A nanobody against a VapC family toxin from Phyllobacteriaceae

The surface in question lay mostly in the C-terminal part of the target, a type II toxin-antitoxin system VapC family toxin from Phyllobacteriaceae. It comprised several helical segments, their neighbouring loops and the chain's N-terminus, with aliphatic side chains interspersed among charged ones.

Target sequence: MKGFLVDTSVLSQIAPGRVSDAAAQWFRDNDGSLYLPVVALSEIRQGVARLERMGASRKAETLSLWFEETMAAFSDFLVPISARIALEAGALSDRANAIGKNPGYADILIAATALVSEMPVATRNLRHFKPLGIACLDPLSNVS

Starting nanobody (VHH, 112 residues): EVQLVESGGGLVQAGGSLRLSCVASGITIEDDSMAWYRQPPGNERDWVATIVEEHTNYADSVKGRFTVSRDNAKNTLYLQMNSLEPEDTATYYCWDGDSNIWGQGTLVTVSS

The two are predicted to dock like this:
Amino acid sequence: MKGFLVDTSVLSQIAPGRVSDAAAQWFRDNDGSLYLPVVALSEIRQGVARLERMGASRKAETLSLWFEETMAAFSDFLVPISARIALEAGALSDRANAIGKNPGYADILIAATALVSEMPVATRNLRHFKPLGIACLDPLSNVS
Amino acid sequence: EVQLVESGGGLVQAGGSLRLSCVASGITIEDDSMAWYRQPPGNERDWVATIVEEHTNYADSVKGRFTVSRDNAKNTLYLQMNSLEPEDTATYYCWDGDSNIWGQGTLVTVSS
């Protein structure tokens, strides 16, 4: 199995101040098989920028340092948006609209990345990806 | 006990067909994200096909030849494999994403 495409909702489970022991174990158990869509980088950077704007400078610095370390650790496992992924995102967006759903475009791009990369999405938000026909799991939903 | 049990593997000549079954017990698969994977000898496990609700997706290497389906009344996932090629030789695994459970696999051997 090539691995799992990890979205921001799962990656955030090992971010500073919210480390889940179960999530940390899942990341260790799947070391070398976890991929990040570049859209997740954008979402995390937005979080850092929001903290800076709100004046939470210490929290922003802590998150930013963690993010830099995370990007370095995943440097060979970042999945960019190719032309093929962009085309697939257009098709998936139309499929969602046709069934009355209006997912955020970040989720559309993650779904398209997963489809082209032939990996399931690891997400805390299964309801965002199931209607798009994307294989997905919540690594923390059924951890006992 | 939650289990996925694959069956239907075997030896088949190139150009032939096989239908794999994956029977689930202890869970209901109707609304689950389900997939088929395969592991060629000496290689990593590769994605083959996914079914979620009514939506199906296929790896490029099998598109047009393989069809994934499920029968909710029998709690069973299927993989219809047509126009088989020697490169399709692998152990085929059923996966339920919602429960993150794998079957033990069924071996498919395609001879030339």
């Amino acid at each position: 199995m090539k691995g799992f495409l990890v979205d921001t909702s799962v990656l955030s489970q090992i971010a500073p101040g919210r480390v889940s022991d179960a999530a940390a174990q899942w990341f260790r158990d799947n070391d070398g098989s976890l991929y990040l869509p570049v859209v997740a980088l954008s979402e995390i950077r937005q979080g850092v920028a929001r903290l800076e704007r709100m004046g939470a400078s210490r929290k922003a610095e802590t998150l930013s340092l963690w993010f830099e370390e995370t990007m370095a650790a995943f440097s060979d496992f970042l999945v960019p948006i190719s032309a093929r992924i962009a085309l697939e995102a257009g098709a998936l967006s139309d499929r969602a609209n046709a069934i009355g759903k209006n997912p955020g475009y970040a989720d559309i791009l993650i779904a398209a990345t997963a489809l082209v990369s032939e990996m399931p999405v690891a997400t805390r938000n299964l309801r965002h990806f199931k209607p798009l026909g994307i294989a997905c799991l919540d690594p923390l939903s059924n951890v006992s | 006990e939650v289990q996925l049990v694959e069956s239907g593997g075997g030896l088949v000549q190139a150009g032939g067909s096989l239908r794999l079954s994956c029977v689930a017990s202890g869970i209901t698969i109707e609304d689950d994200s389900m997939a088929w994977y395969r592991q060629p000898p000496g290689n990593e496990r590769d994605w083959v096909a996914t079914i979620v609700e009514e939506h199906t997706n296929y790896a490029d290497s099998v598109k047009g030849r393989f069809t994934v389906s499920r029968d909710n009344a029998k709690n069973t996932l299927y993989l219809q494999m047509n126009s088989l090629e020697p490169e399709d030789t692998a152990t085929y695994y059923c996966w339920d994403g919602d429960s993150n459970i794998w079957g033990q696999g069924t071996l498919v051997t395609v001879s030339s």

Structures and outcomes alike were computed rather than measured, with each effect judged by comparing predicted interfaces. Numbering runs sequentially along each chain, without an antibody scheme. Every mutation was made in the nanobody and compared with the working design, the best found so far. The starting nanobody had no reliable placement on the target.

The first step, Val52Gly in CDR2, was predicted to impair binding. Neither version docked convincingly, so there were no contacts to explain the difference, and valine stayed.

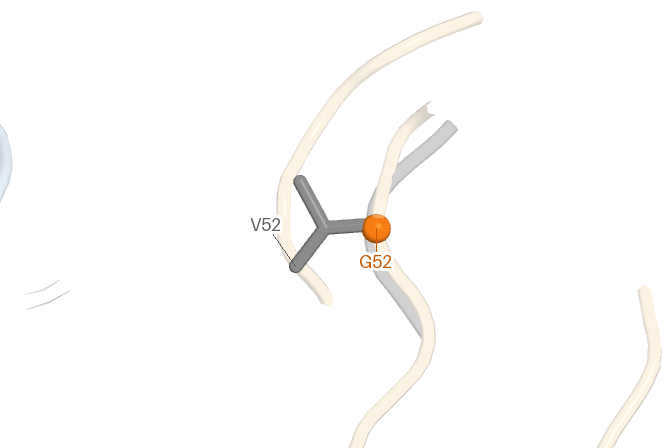
Val52Gly with the old binder laid onto the new pose and no target residue close enough to draw; close-ups show the old side chain in gray, the new in orange and target residues in blue. Throughout, dashed lines are the polar contacts of just the one model drawn; the text follows the consensus of the predictions, so the two can differ.

With Gly97Lys in CDR3, predicted affinity fell. A long, positively charged side chain replaced a hydrogen, but the binder's position remained too uncertain to say what it met. The mutation was dropped.

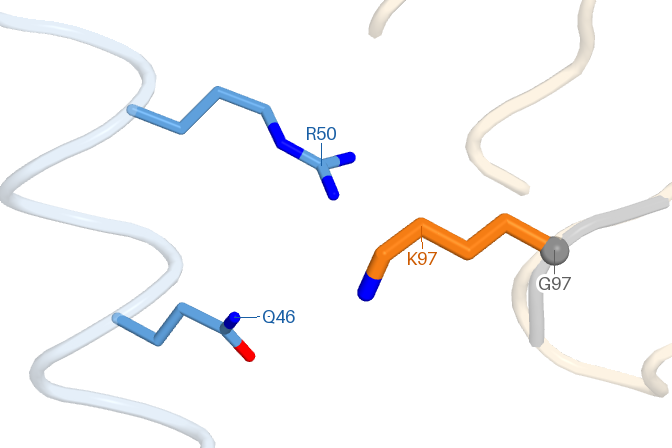
Gly97Lys, with the old binder laid onto the new pose, and target Gln46 and Arg50.

Asp31Trp in CDR1 weakened the modelled interaction. Trading an acid for a large aromatic ring brought no dependable docking, leaving the cause unclear and the starting sequence in place.

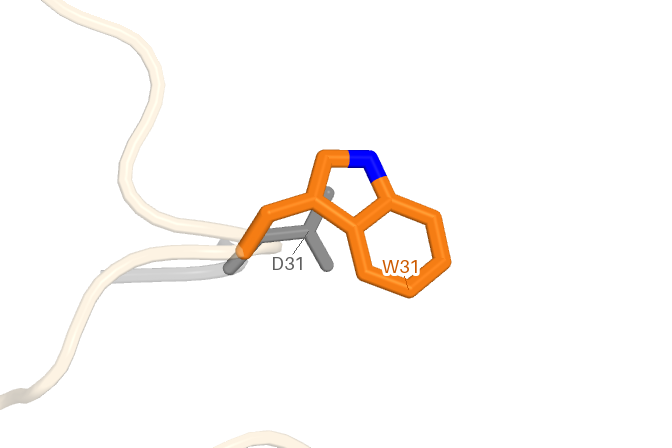
Asp31Trp, with no target residue close enough to draw.

Asp98Gln in CDR3 was predicted to improve binding greatly. The nanobody now settled on the target, with Gln98 hydrogen bonding to target Ser141 and the backbone of target Asp138. A neutral amide can donate hydrogen bonds, as a carboxylate cannot, and it probably also avoided repulsion from Asp138. This became the working design.

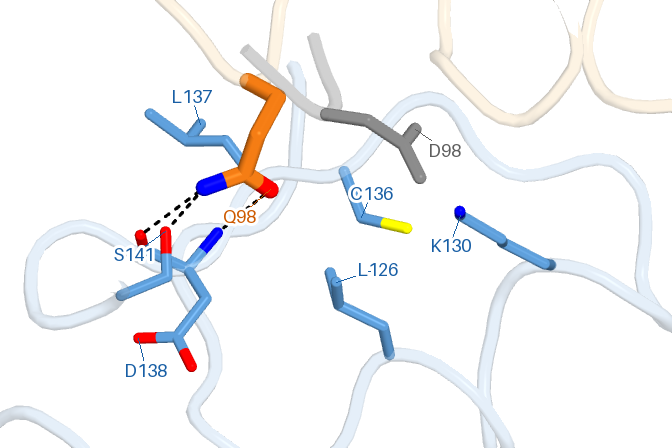
Asp98Gln with target Leu126, Lys130, Asp138 and Ser141.

Glu53Gly in CDR2 made predicted affinity fall sharply. Glu53 had rested against target Lys130, and the variant could no longer be placed reliably. In this design, the glutamate may have helped hold the loop in position, and it was retained.

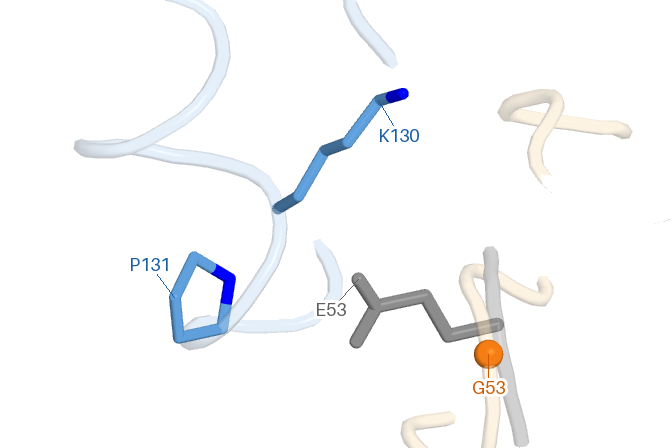
Glu53Gly with target Lys130 and Pro131.

The CDR1 pair Asp31Thr and Ser33Ile left the modelled interaction much weaker. The backbone of Asp31 had hydrogen bonded to target Lys130, while Ser33 lay against target Ala135 and bonded to the backbone of Cys136. The rejected variant lacked a credible pose. Isoleucine has no hydroxyl and may have crowded that spot, but the two effects could not be separated.

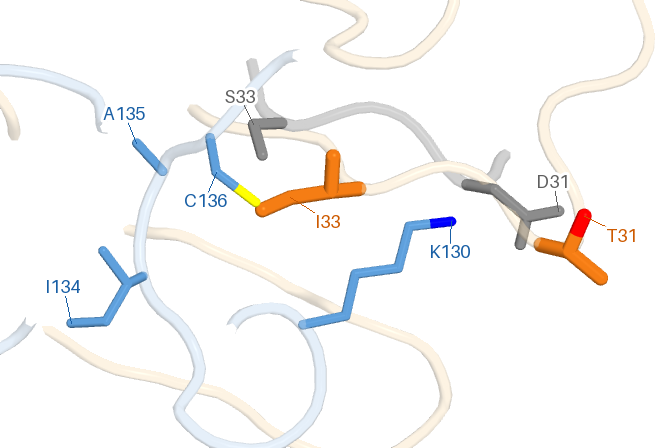
Ser33Ile and Asp31Thr with target Lys130, Ile134, Ala135 and Cys136.

Trp95Tyr in CDR3 was predicted to impair binding severely. The indole had covered target Met1 and Pro120, and with tyrosine the docking became uncertain. A smaller ring with a polar tip presumably fitted this nonpolar patch less well, so tryptophan stayed.

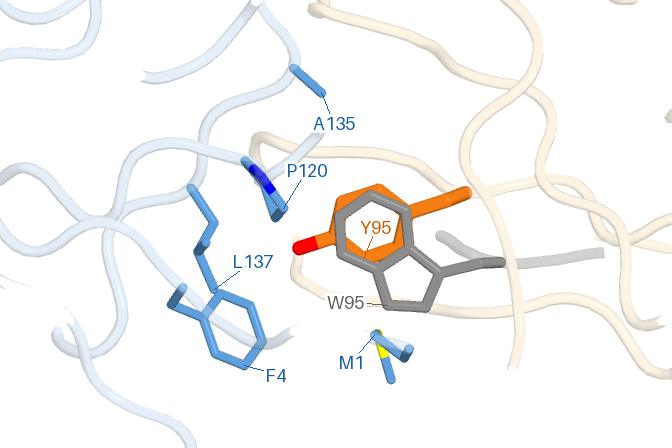
Trp95Tyr with target Met1, Phe4, Pro120, Ala135 and Leu137.

Predicted affinity rose with Met34Ile in CDR1 and His55Phe in CDR2. Residue 34 made no consistent target contact in either form. His55 had bonded to the backbone of target Pro131 and touched Gly133; Phe55 gave up that bond, kept Gly133 and reached target Arg95 and Ile99. A hydrophobic ring plausibly suited the isoleucine and the arginine's aliphatic stem, although Ile34 could have contributed by altering the nanobody's own packing. Both were carried forward.

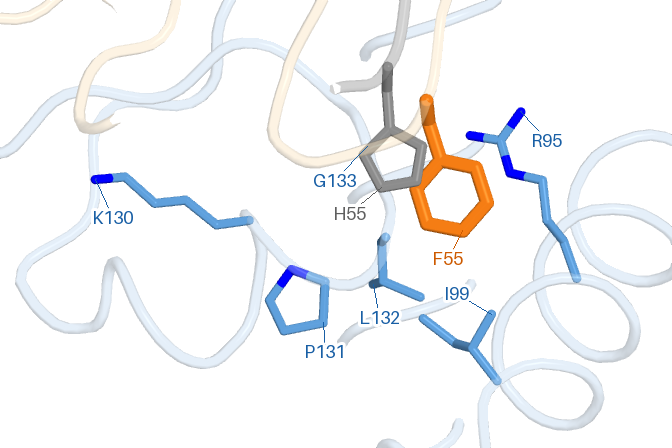
His55Phe with target Arg95, Ile99, Pro131 and Gly133.

Val52Gly, tried on this working design, strengthened the modelled interaction. Valine had pressed against target Lys130 and residues 133 to 135, whereas glycine only grazed Lys130, Pro131 and Gly133. Binder Asp32 gained a salt bridge to target Lys130, Ser33 moved against the same lysine, and Trp47 met target Leu115. Ser33 left target Ala135, Glu53 left Lys130 and Phe55 left Gly133. Removing the side chain apparently let the loops reseat, a benefit not seen in the undocked starting sequence. Gly52 was kept.

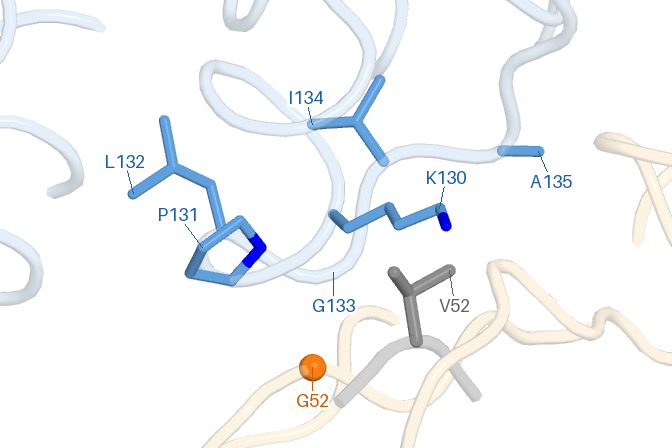
Val52Gly with target residues Lys130 through Ala135.

Glu53Gly, now beside Gly52, was predicted to improve binding. Glu53 had by then formed a salt bridge with target Lys101 and lain against Pro131, while glycine merely brushed Lys130 and Pro131. Framework Asp60 gained a backbone hydrogen bond to target Glu118, though this brought two acids close. Adjacent glycines may have let CDR2 turn more comfortably, an advantage perhaps unavailable in the earlier design with Val52. The mutation joined the working design.

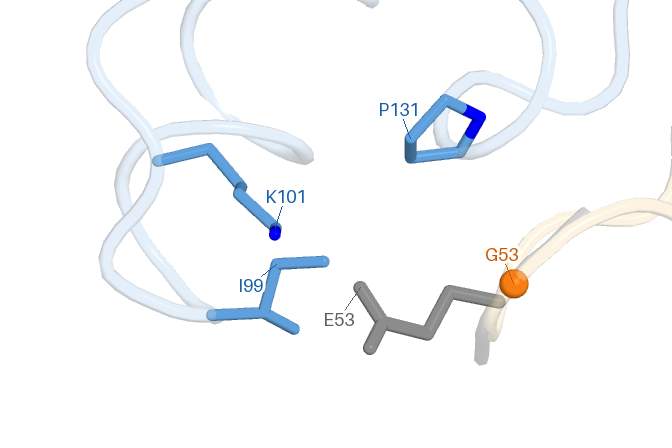
Glu53Gly with target Ile99, Lys101 and Pro131.

The modelled interaction got weaker with Thr56Asn in CDR2. Both residues only skimmed target Arg95, so local contacts explained little. The backbone bond from binder Asp60 to target Glu118 disappeared, suggesting an indirect shift, and threonine was retained.

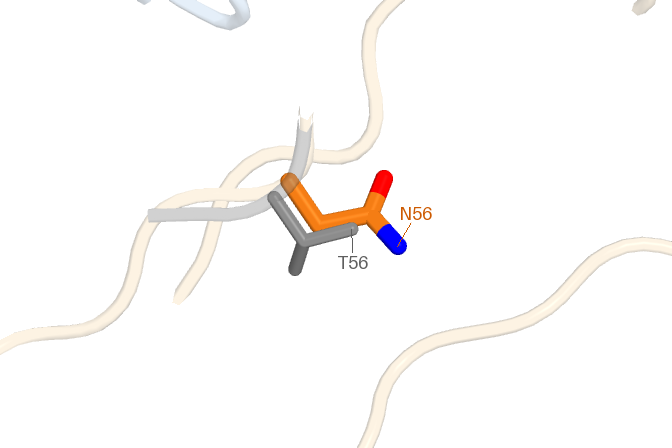
Thr56Asn, with no target residue close enough to draw.

For Gly52Phe, predicted affinity fell. Where glycine had lightly touched target residues 130 to 133, the ring pressed on Lys130 and Pro131. Binder Glu44 and Trp95 gained contacts with target Met1, but Thr50 lost target Ile134. Like valine, phenylalanine probably kept the docked loop from seating closely, and Gly52 stayed.

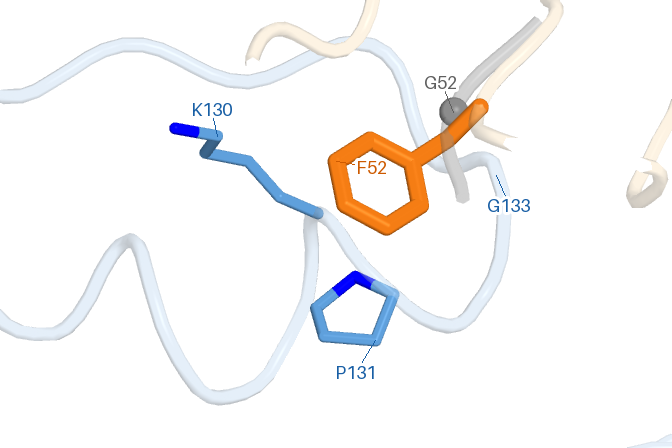
Gly52Phe with target Lys130, Pro131 and Gly133.

Trp95Glu made the modelled interaction far weaker. Tryptophan now lay across target Pro120, Ala135 and Leu137, and the glutamate variant had no trustworthy placement. A carboxylate would cover little of this patch and be costly to bury there. It was discarded.

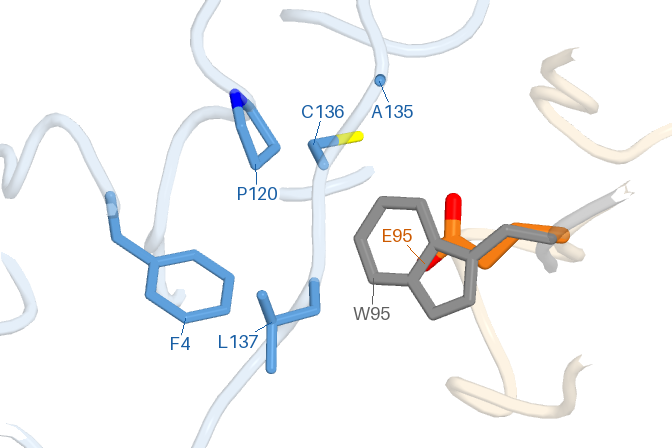
Trp95Glu, laid onto the earlier design's pose, with target Phe4, Pro120, Ala135 and Leu137.

Together, Thr50Ile in CDR2 and Ser99Asn in CDR3 were predicted to impair binding. Ile50 touched target Gly133, Ile134 and Ala135 just as threonine had, and neither residue at 99 made a lasting contact. Binder Ser33 lost its hydrogen bond to the backbone of target Ile134, and Trp47 left target Leu115. Extra bulk at 50 might have displaced these neighbours, but neither mutation was tested alone, and neither was kept.

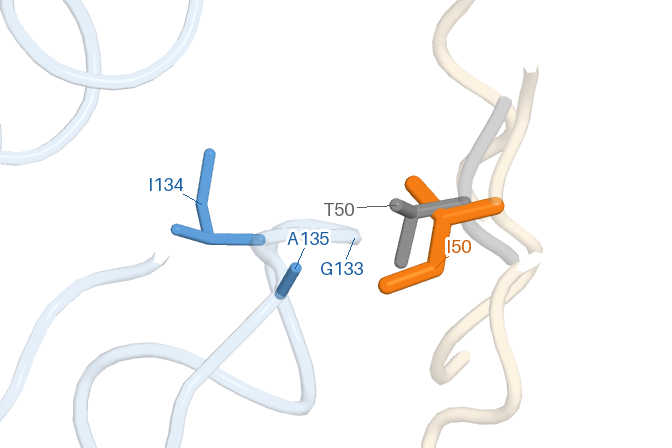
Thr50Ile with target Gly133, Ile134 and Ala135.

With Gly52Pro and Trp95Phe, predicted affinity fell steeply. Pro52 lost glycine's light contacts, and Phe95 kept only target Leu137 of tryptophan's three partners. The framework shifted, with binder Glu44, Arg45 and Trp47 meeting target Met1, Lys2 and Ala135, respectively. Trp47 left Leu115, and CDR1 lost both the Asp32 salt bridge and the Ser33 hydrogen bond. A stiffer loop, a smaller ring or both could have been responsible, and the pair was rejected.

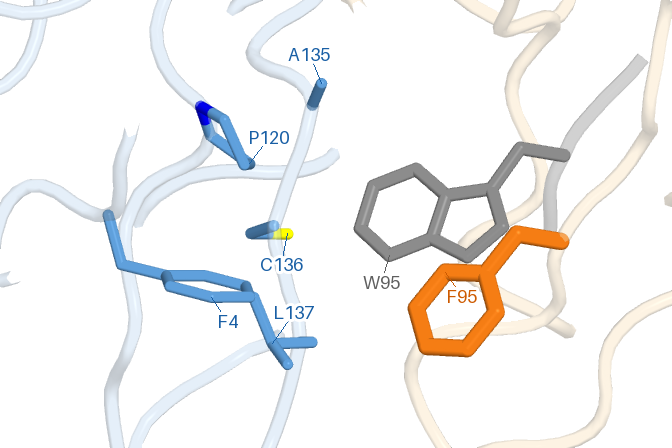
Trp95Phe with target Phe4, Pro120, Ala135 and Leu137.

Phe55Tyr left predicted affinity about the same. Phenylalanine had nestled among target Leu92, Arg95, Ala96, Ile99 and Leu132. Tyrosine added a hydrogen bond to the Arg95 backbone but gave up Leu92 and Ala96, while binder Trp47 lost target Leu115. Gains and losses seemed to cancel, and Phe55 remained.

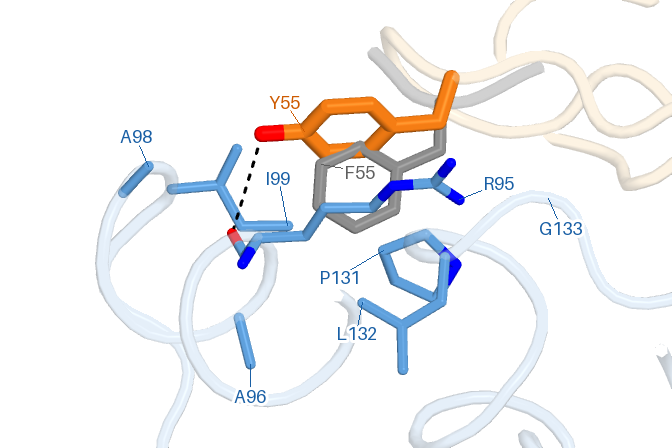
Phe55Tyr with target Arg95, Ala96, Ile99 and Leu132.

Gly97Trp was predicted to impair binding greatly. Glycine had just grazed target Cys136 and Leu137, and the variant no longer docked with any certainty. There was probably too little room for an indole, or the loop needed glycine's backbone freedom. Gly97 stayed.

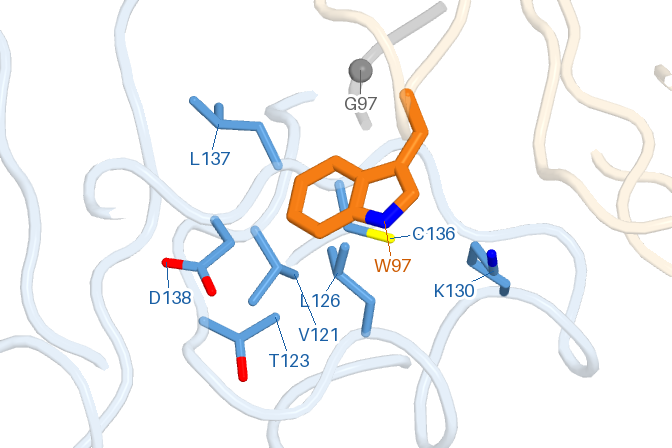
Gly97Trp, laid onto the earlier design's pose, with target Leu126, Lys130, Cys136 and Leu137.

After Ser99Met, the modelled interaction was essentially unchanged. Serine had no regular partner, and methionine only brushed target Asn142, presumably burying too little surface to matter. It was not adopted.

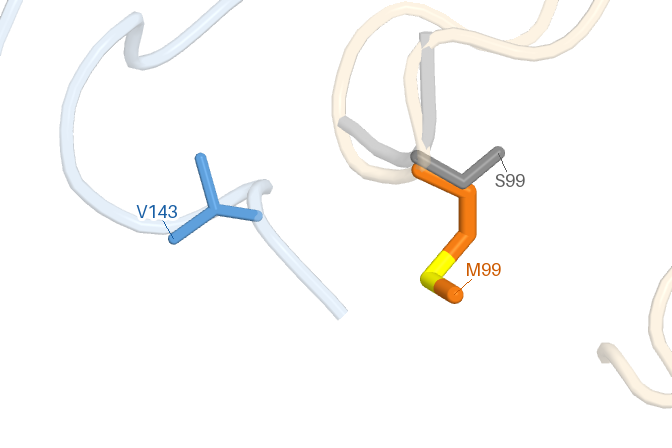
Ser99Met with target Val143.

The best design overall was the one reached at step ten, carrying Met34Ile, Val52Gly, Glu53Gly, His55Phe and Asp98Gln. Its interface was confidently modelled, and its predicted affinity was far above that of the start.

Final sequence: EVQLVESGGGLVQAGGSLRLSCVASGITIEDDSIAWYRQPPGNERDWVATIGGEFTNYADSVKGRFTVSRDNAKNTLYLQMNSLEPEDTATYYCWDGQSNIWGQGTLVTVSS

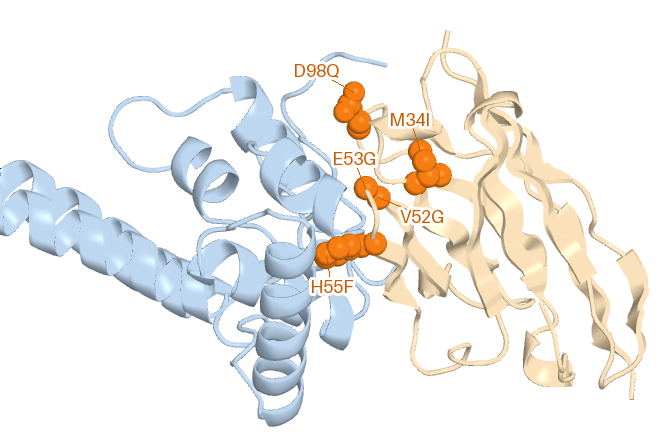
The whole final complex, with the target pale blue, the binder pale orange and side chains that differ from the start as orange spheres.

The predictions favored two hydrophobic anchors on this target. One was tryptophan at binder position 95, over target Pro120, Ala135 and Leu137. The other was phenylalanine at 55, with tyrosine about equivalent, among target Leu92, Arg95, Ala96, Ile99 and Leu132. Between them, target residues 130 to 135 appeared to suit small or polar partners: binder Ser33 bonded to the Ile134 backbone, Thr50 lay alongside, and Asn57 bonded to the backbone of Leu132 and Gly133. Target Lys130 was held by the Asp32 salt bridge, the Asp31 backbone and Gln98. That neutral amide, which ended up against target Leu126, was strongly preferred to aspartate. The framework completed the interface, with Tyr37, Arg45 and Trp102 at target Met1, Trp47 on target Leu115 and Glu118, and Asp60 paired with target Arg84.

The models also favored glycine at binder position 97 and at 52 and 53, though 52 paid off only in a docked design and 53 only after further changes that included Gly52. They argued against a smaller or charged residue at 95, bulk at 97 or in the seated loop at 52, an acid at 98, and changes that broke CDR1's polar contacts.